The starting design is a nanobody set against an M23 family metallopeptidase from Desulfuromonadales, with all three of its CDR loops meeting a patch of target strands and the loops around them.

Target: MRGQVVRNFCTTGDNPCKGVEIATAPGTAVLASSAGKVIYSGDGIRGYGNLLIIKHDKEFFSVYGFNEKNLVKSGAFVSKGQKIALSGTPPGGGKARLHFEIRHGKQSVDPALYLP

Starting design: DVQLVESGGGLVQAGGSLRVSCAASGRTSDIFRMGWFRQAPGKEREFVAAINLLLGTTYYADSVKGRFTISRDSAKNTVYLQMNSLKPEDTAVYYCAAGSRFSDRGVGLPGRYAYWGQGTQVTVSS

In silico complex, binder last:
Amino acid sequence: MRGQVVRNFCTTGDNPCKGVEIATAPGTAVLASSAGKVIYSGDGIRGYGNLLIIKHDKEFFSVYGFNEKNLVKSGAFVSKGQKIALSGTPPGGGKARLHFEIRHGKQSVDPALYLP
Amino acid sequence: DVQLVESGGGLVQAGGSLRVSCAASGRTSDIFRMGWFRQAPGKEREFVAAINLLLGTTYYADSVKGRFTISRDSAKNTVYLQMNSLKPEDTAVYYCAAGSRFSDRGVGLPGRYAYWGQGTQVTVSS
Repeated sequence: MRGQVVRNFCTTGDNPCKGVEIATAPGTAVLASSAGKVIYSGDGIRGYGNLLIIKHDKEFFSVYGFNEKNLVKSGAFVSKGQKIALSGTPPGGGKARLHFEIRHGKQSVDPALYLP
Repeated sequence: DVQLVESGGGLVQAGGSLRVSCAASGRTSDIFRMGWFRQAPGKEREFVAAINLLLGTTYYADSVKGRFTISRDSAKNTVYLQMNSLKPEDTAVYYCAAGSRFSDRGVGLPGRYAYWGQGTQVTVSS
């Protein structure tokens, strides 16, 4: 999915961010950025709301937070571009958006470098 | 297999500070949670703190909130526990633990951690 970036990636400062946040209409389709295995689908991690995490090749992970509804379960394999969630709002409220991170190993990387 | 090695324990006066660390080695690619438990003589092992290694979220036992801080080196599989305002009741062997579970449910339960270090002694004198 596409939208206007409302929070950019950053690695330093007093308010560190781990990814980007992209404005969406509520319930917008969230698509897998690449093929992989869903290693987490749930709402059991504070600050992320409904959350998906997909493991890709070469120790890359993609993180999709603030979802209204997850459409895939842990253990599922997904294809690039597969609809995996409907976007929602942050747990603390606010306008609808997607929280998106990319990890290599356990380090955050700039997701803009891996967006189409 | 995963090996965990703790370091940094010692003797400290009440009100003082100490930093312990735990380095994980071996097949660590599926280790997503690390934490600290402690055990005083004659007591059961109790949860102290944990961190999700992928997402960075942290969890603390009520008895240490505001005094202890868990952190990690995101480039390495190393976690740290900064212990401030130490009290004699913090005296214990501190064990590093690691697991592959990703959910935060049961984060304080020892059975949710597959790997354990040998422990490092922390002694807080009055």

With each chain numbered sequentially, binder Phe32 (CDR1), Leu54 and Leu55 (CDR2) and Phe102 (CDR3) cover a hydrophobic surface that includes target Ile39, Ile53, Phe61 and Val63. Around it, the binder's backbone hydrogen-bonds to target Lys18, Arg46, Arg103 and Lys106.

All structures and outcomes here are computed, not measured in an experiment. Each trial mutates the working design, the best so far, and only improvements carry forward.

## Trial 1

Binder Phe32 rests on target Phe61 and Lys106, and binder Leu53 on that same lysine. What follows from mutating phenylalanine 32 to valine and leucine 53 to valine?

Prediction: The variant is a poorer predicted binder, with no reliable pose. The smaller side chains probably cover less hydrophobic surface.

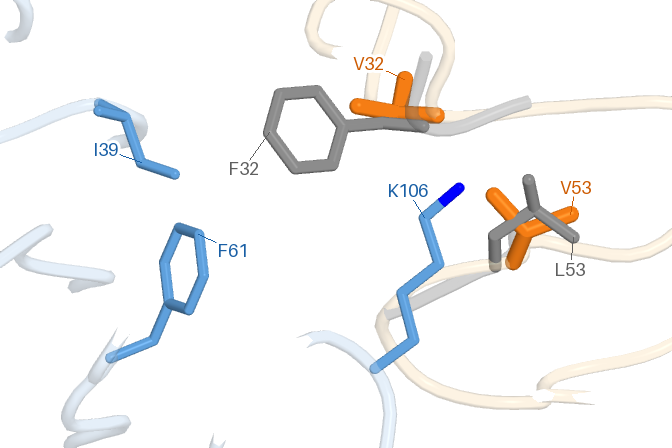
Phenylalanine 32 to valine and leucine 53 to valine, old side chains gray and new orange, with target Ile39, Phe61 and Lys106 blue. Dashes in these pictures mark polar contacts in a single prediction; the text follows the consensus of the predictions, so the two can differ.

## Trial 2

Binder Leu53 lies against target Lys106, while binder Ser103 grazes target Tyr40. How do leucine 53 to glutamine and serine 103 to lysine fare?

Prediction: The modelled interaction gets stronger, and both mutations are kept. Gln53 only brushes target Lys106, and Lys103 skims target Tyr40, Gly44 and Ile45. The gain may be indirect: binder Thr57 now meets target Arg46, and binder Arg72 hydrogen-bonds to target Lys106's backbone.

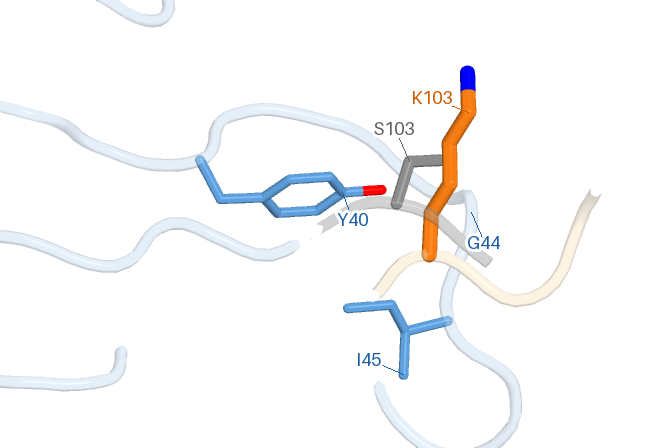
Serine 103 to lysine, beside target Tyr40, Gly44 and Ile45.

## Trial 3

Binder Leu54 nestles against target Ile53, Phe61 and Arg103; binder Arg105 just reaches target Gly44. What about leucine 54 to lysine with arginine 105 to leucine?

Prediction: Predicted binding is far weaker, and the pose is uncertain. A likely cause is the positive charge placed among hydrophobic residues and beside target Arg103.

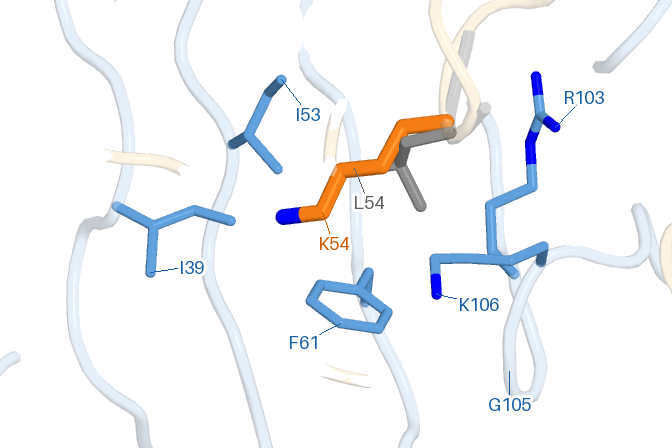
Leucine 54 to lysine, overlaid on the earlier pose near target Ile53, Phe61 and Arg103.

## Trial 4

Binder Ser29 brushes target Lys106, and binder Phe32 contacts target Phe61 and Lys106. What do serine 29 to asparagine and phenylalanine 32 to leucine do?

Prediction: They give a much poorer predicted binder that cannot be placed confidently. Leucine may not reproduce the flat ring's fit, though Asn29 could contribute.

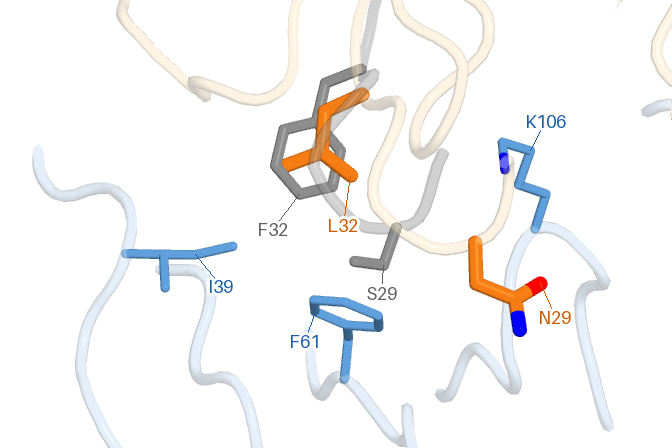
Phenylalanine 32 to leucine and serine 29 to asparagine, with target Ile39, Phe61 and Lys106.

## Trial 5

Binder Gln53 grazes target Lys106; binder Phe102 covers target Tyr40, Ile45 and Ile53. What comes of glutamine 53 to isoleucine and phenylalanine 102 to leucine?

Prediction: This is a better predicted binder and becomes the working design. Binder Ile53 presses on target Lys106, and Leu102 on target Ile39, Tyr40 and Ile53. Binder Phe32 gains target Ile39, and binder Lys103 settles against target Tyr40. The added packing plausibly outweighs the hydrogen bond that binder Arg72 loses.

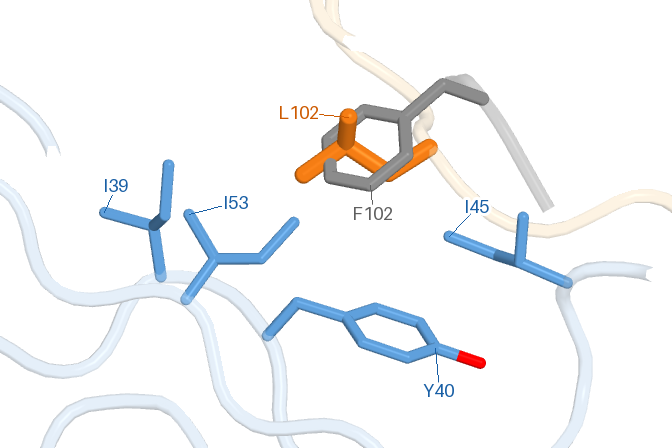
Phenylalanine 102 to leucine, among target Ile39, Tyr40, Ile45 and Ile53.

## Trial 6

Binder Ile31 makes a backbone hydrogen bond to target Lys106, and binder Lys103 leans on target Tyr40. How do isoleucine 31 to threonine and lysine 103 to serine compare?

Prediction: Predicted binding is weaker. Thr31 and Ser103 make only glancing contacts, so the lost hydrogen bond, the lost packing or both may be responsible.

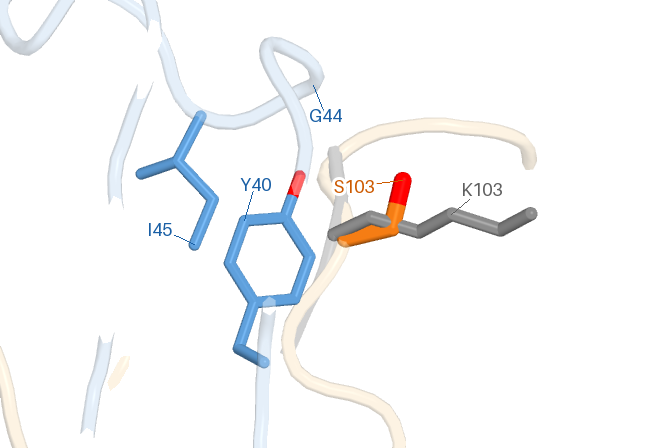
Lysine 103 to serine, near target Tyr40, Gly44 and Ile45.

## Trial 7

Binder Phe32 touches target Ile39, Phe61 and Lys106. Binder Leu55 occupies a pocket of target Ile45, Tyr48, Ile53 and Val63. What happens with phenylalanine 32 to tyrosine and leucine 55 to threonine?

Prediction: The modelled interaction gets far weaker, leaving no dependable pose. Both mutations bring hydroxyls to largely hydrophobic sites, where burying them is probably costly.

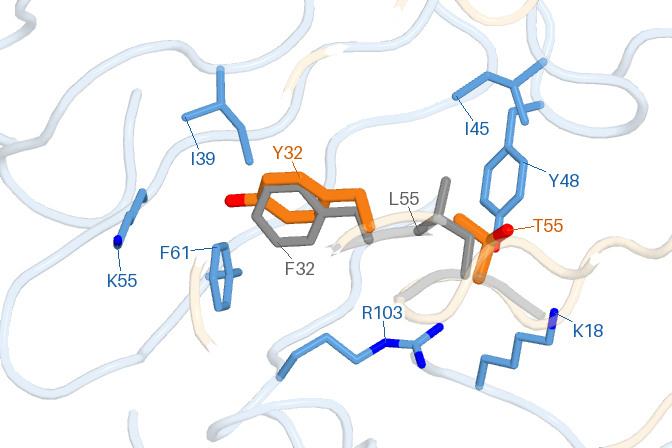
Leucine 55 to threonine and phenylalanine 32 to tyrosine, overlaid on the earlier pose with target Ile39, Ile45, Tyr48 and Phe61.

## Trial 8

Binder Leu55 fills that pocket, its backbone bonded to target Lys18, while binder Lys103 contacts target Tyr40. What of leucine 55 to valine and lysine 103 to methionine?

Prediction: Predicted binding is much weaker, without a trustworthy pose. Valine is hydrophobic but may be too short for the pocket; methionine's share is unknown.

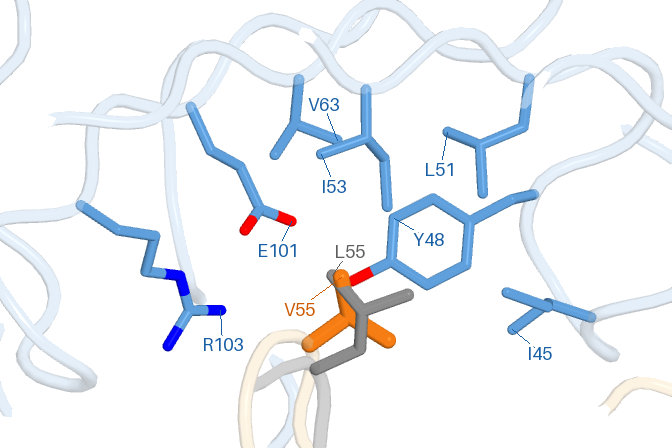
Leucine 55 to valine, with target Ile45, Tyr48, Ile53 and Val63.

## Trial 9

Binder Leu54 meets target Ile53, Phe61 and Lys106 and hydrogen-bonds through its backbone to target Arg103. Binder Lys103 lies on target Tyr40. How do leucine 54 to proline and lysine 103 to arginine fare?

Prediction: The result is a far poorer predicted binder of uncertain placement. Arginine is a conservative swap, so suspicion falls on proline, which could distort the CDR2 backbone.

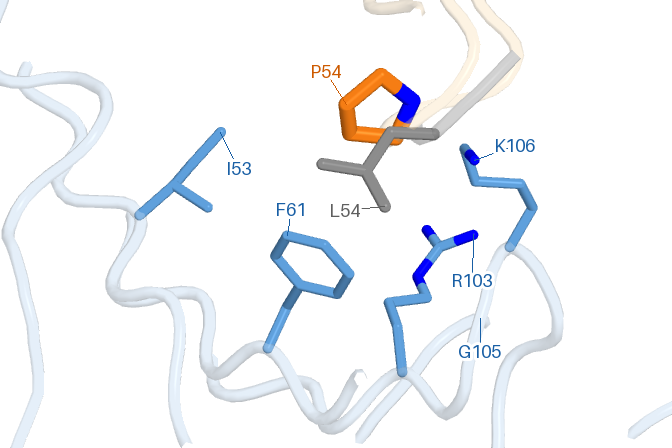
Leucine 54 to proline, overlaid on the earlier pose beside target Ile53, Phe61 and Arg103.

## Trial 10

Binder Ser29 skims target Lys55, Glu59, Phe61 and Lys106; binder Pro110 has no lasting target contact. What follows from serine 29 to leucine and proline 110 to alanine?

Prediction: Predicted binding is stronger, and both mutations join the working design. Leu29 lies firmly against target Lys55, Glu59 and Phe61 and adds a backbone hydrogen bond to target Lys106. Ala110 makes no steady contact, so leucine's reach across the ring and neighbouring carbon chains is the likelier explanation.

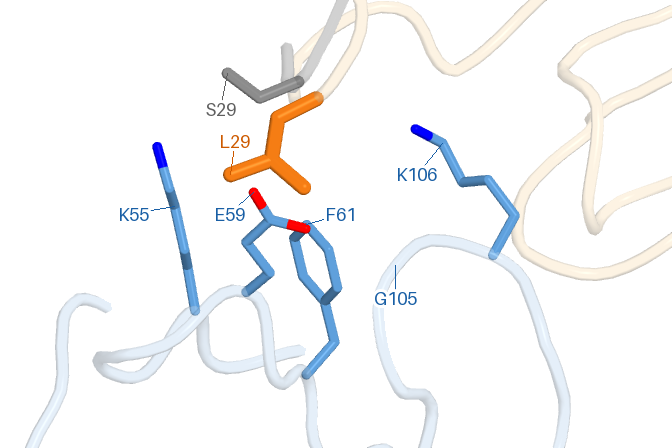
Serine 29 to leucine, with target Lys55, Glu59, Phe61 and Lys106.

## Trial 11

Binder Gly56 lightly touches target Lys18, and binder Tyr59 rests on target Arg46. What do glycine 56 to aspartate and tyrosine 59 to arginine do?

Prediction: The modelled interaction weakens sharply, and no convincing pose emerges. The loop may need glycine's flexibility, and binder Arg59 could repel target Arg46.

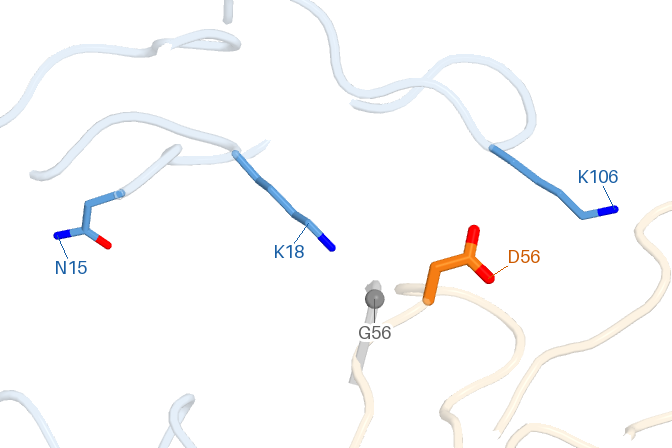
Glycine 56 to aspartate, near target Asn15, Lys18 and Lys106.

## Trial 12

Binder Tyr59 contacts target Arg46; binder Leu102 covers target Ile39, Tyr40 and Ile53. What about tyrosine 59 to leucine with leucine 102 to tyrosine?

Prediction: This is a much poorer predicted binder, lacking a reliable pose. It may miss the ring against the arginine, or struggle to fit a hydroxyl among the isoleucines.

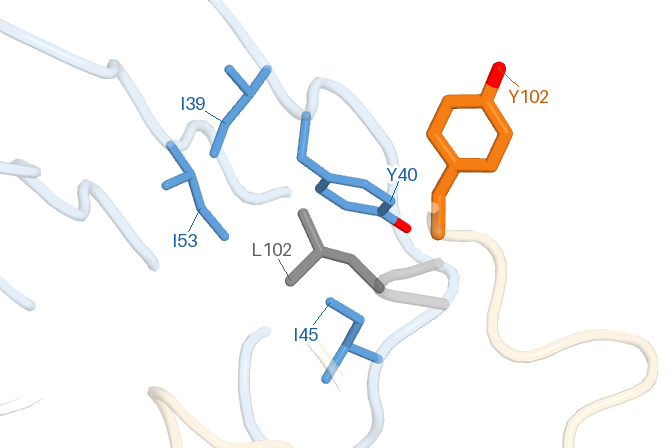
Leucine 102 to tyrosine, overlaid on the earlier pose with target Ile39, Tyr40 and Ile53.

## Trial 13

Binder Leu29 sits on target Lys55, Glu59 and Phe61, and both it and binder Ile31 make backbone hydrogen bonds to target Lys106. What comes of leucine 29 to serine and isoleucine 31 to valine?

Prediction: The modelled interaction gets weaker. Val31 keeps its hydrogen bond, whereas Ser29 loses both bond and packing, which points to position 29.

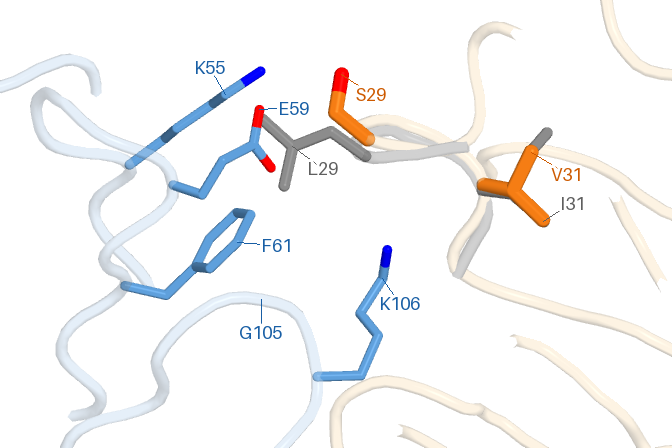
Leucine 29 to serine and isoleucine 31 to valine, beside target Lys55, Glu59, Phe61 and Lys106.

## Trial 14

Binder Leu54 contacts target Ile53, Phe61, Arg103 and Lys106. Binder Asp104 lies along target Gly44 and Ile45, hydrogen-bonding to the target backbone at Gly44 and Arg46. How do leucine 54 to phenylalanine and aspartate 104 to glutamine fare?

Prediction: Predicted binding is far weaker. Phe54 keeps leucine's contacts and adds target Val63, but Gln104 loses the hydrogen bonds. Binder Leu55 leaves target Val63, and binder Thr57 and Tyr59 leave target Arg46. The ring may crowd its neighbour while glutamine loosens the hold on the target loop.

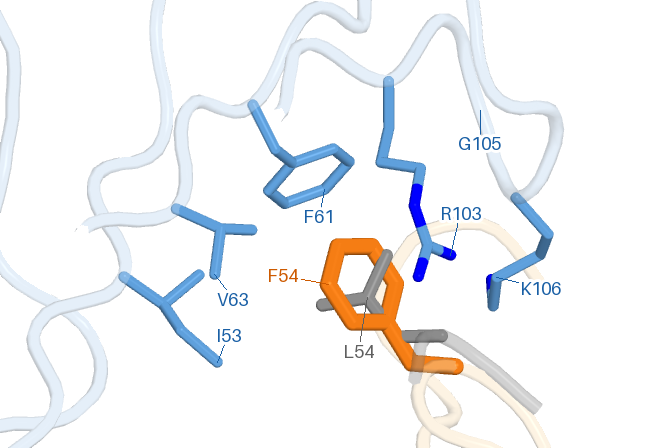
Leucine 54 to phenylalanine, among target Ile53, Phe61, Val63 and Arg103.

## Trial 15

Binder Asp30 forms a salt bridge with target Lys55; binder Leu55 fills its pocket and bonds to target Lys18. What happens with aspartate 30 to asparagine and leucine 55 to methionine?

Prediction: A far poorer predicted binder results. Asn30 keeps only a hydrogen bond to target Lys55. Met55 stays in the pocket and also reaches target Leu51, but loses the backbone bond to target Lys18. Extra packing apparently cannot repay these polar losses.

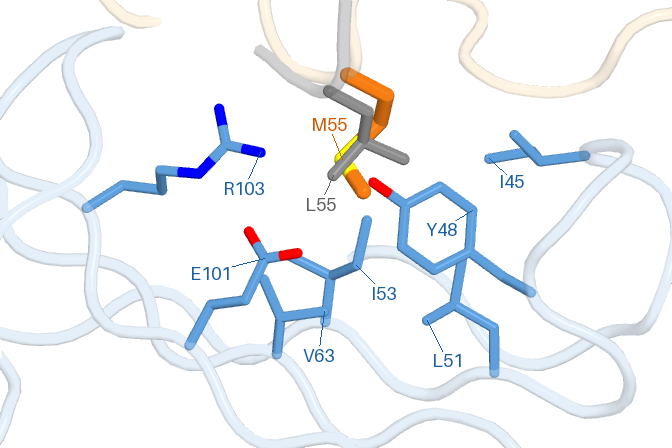
Leucine 55 to methionine, with target Ile45, Tyr48, Leu51, Ile53 and Val63.

## Trial 16

Binder Gly56 grazes target Lys18, and binder Leu102 touches target Ile39, Tyr40 and Ile53. What of glycine 56 to lysine and leucine 102 to methionine?

Prediction: The modelled interaction gets much weaker. Met102 retains those contacts and adds target Ile45, but Lys56 sits near target Arg103, and binder Ser74 loses target Lys106. Charge repulsion, or simply losing glycine, is a plausible cause.

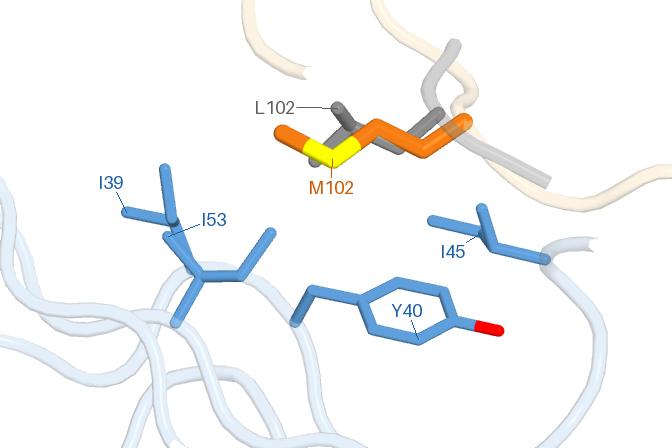
Leucine 102 to methionine, near target Ile39, Tyr40, Ile45 and Ile53.

## Trial 17

Binder Ile31 bonds through its backbone to target Lys106, while binder Lys103 leans on target Tyr40. What follows from isoleucine 31 to tyrosine and lysine 103 to aspartate?

Prediction: Predicted binding is much weaker. Asp103 contacts target Tyr40 and Gly44, and binder Ser74 gains a hydrogen bond to target Lys106's backbone. However, binder Tyr31 and Leu29 lose their bonds to that lysine, binder Asp30 loses its salt bridge, and binder Phe32 leaves target Ile39. This suggests the bulky tyrosine displaces CDR1.

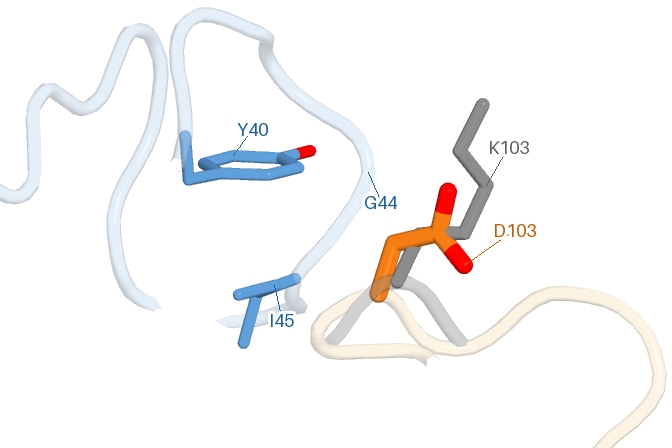
Lysine 103 to aspartate, beside target Tyr40, Gly44 and Ile45.

## Trial 18

Binder Leu55 sits in its hydrophobic pocket, and binder Asp104 holds the target loop from Gly44 to Arg46. What do leucine 55 to phenylalanine and aspartate 104 to glycine do?

Prediction: The variant is a far poorer predicted binder with no settled pose. The ring may overfill the pocket, and glycine has no side chain to grip the loop.

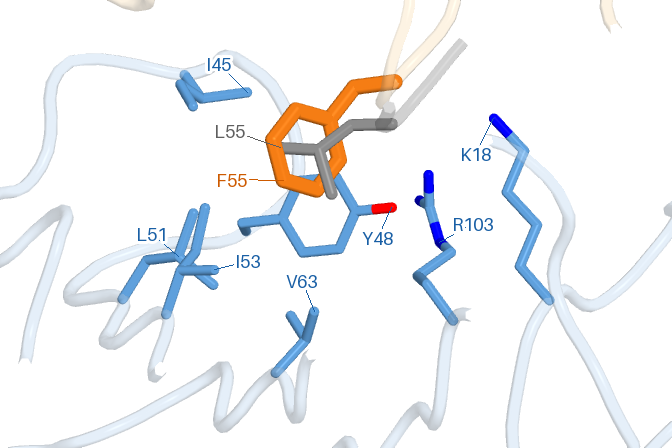
Leucine 55 to phenylalanine, with target Lys18, Ile45, Tyr48, Ile53 and Val63.

## What the target wants

The best design overall comes from trial 10: DVQLVESGGGLVQAGGSLRVSCAASGRTLDIFRMGWFRQAPGKEREFVAAINILLGTTYYADSVKGRFTISRDSAKNTVYLQMNSLKPEDTAVYYCAAGSRLKDRGVGLAGRYAYWGQGTQVTVSS

It carries serine 29 to leucine, leucine 53 to isoleucine, phenylalanine 102 to leucine, serine 103 to lysine and proline 110 to alanine. Its predicted binding is far stronger than the starting design's, though the interface is modelled with only moderate confidence.

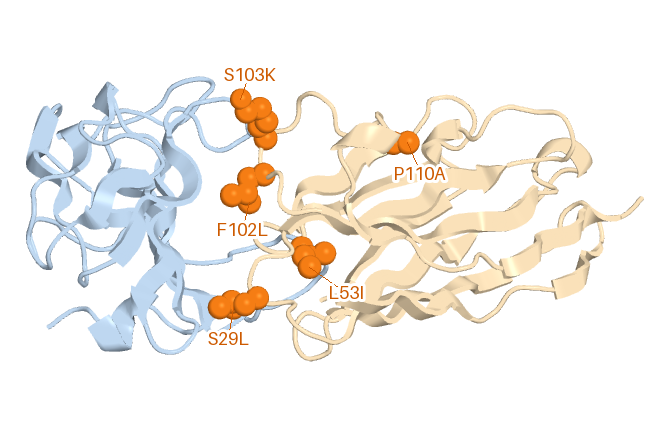
The whole final complex, target pale blue and binder pale orange, with side chains that differ from the start as orange spheres.

Because mutations come in pairs, preferences at single positions are inferences. The predictions favor a closely fitted hydrophobic core: binder Phe32 and Leu54 against target Phe61, binder Leu55 in the pocket by target Tyr48 and Val63, and binder Leu102 over target Ile39, Tyr40 and Ile53. At the edges they favor side chains long enough to pack, as with binder Leu29, Ile53 and Lys103.

Around that core, they favor keeping the binder's backbone hydrogen bonds to target Lys18, Arg46, Arg103 and Lys106. Binder Asp30 supplies a negative charge for target Lys55, binder Asp104 a short polar grip on the loop at target Gly44, and binder Tyr59 a ring against target Arg46.

On the binder, the predictions argue against replacing Phe32, Leu54 or Leu55, even with other hydrophobic residues. They also disfavor charged replacements for Gly56, tyrosine at position 31 or 102, and extra packing gained at the expense of the surrounding polar contacts.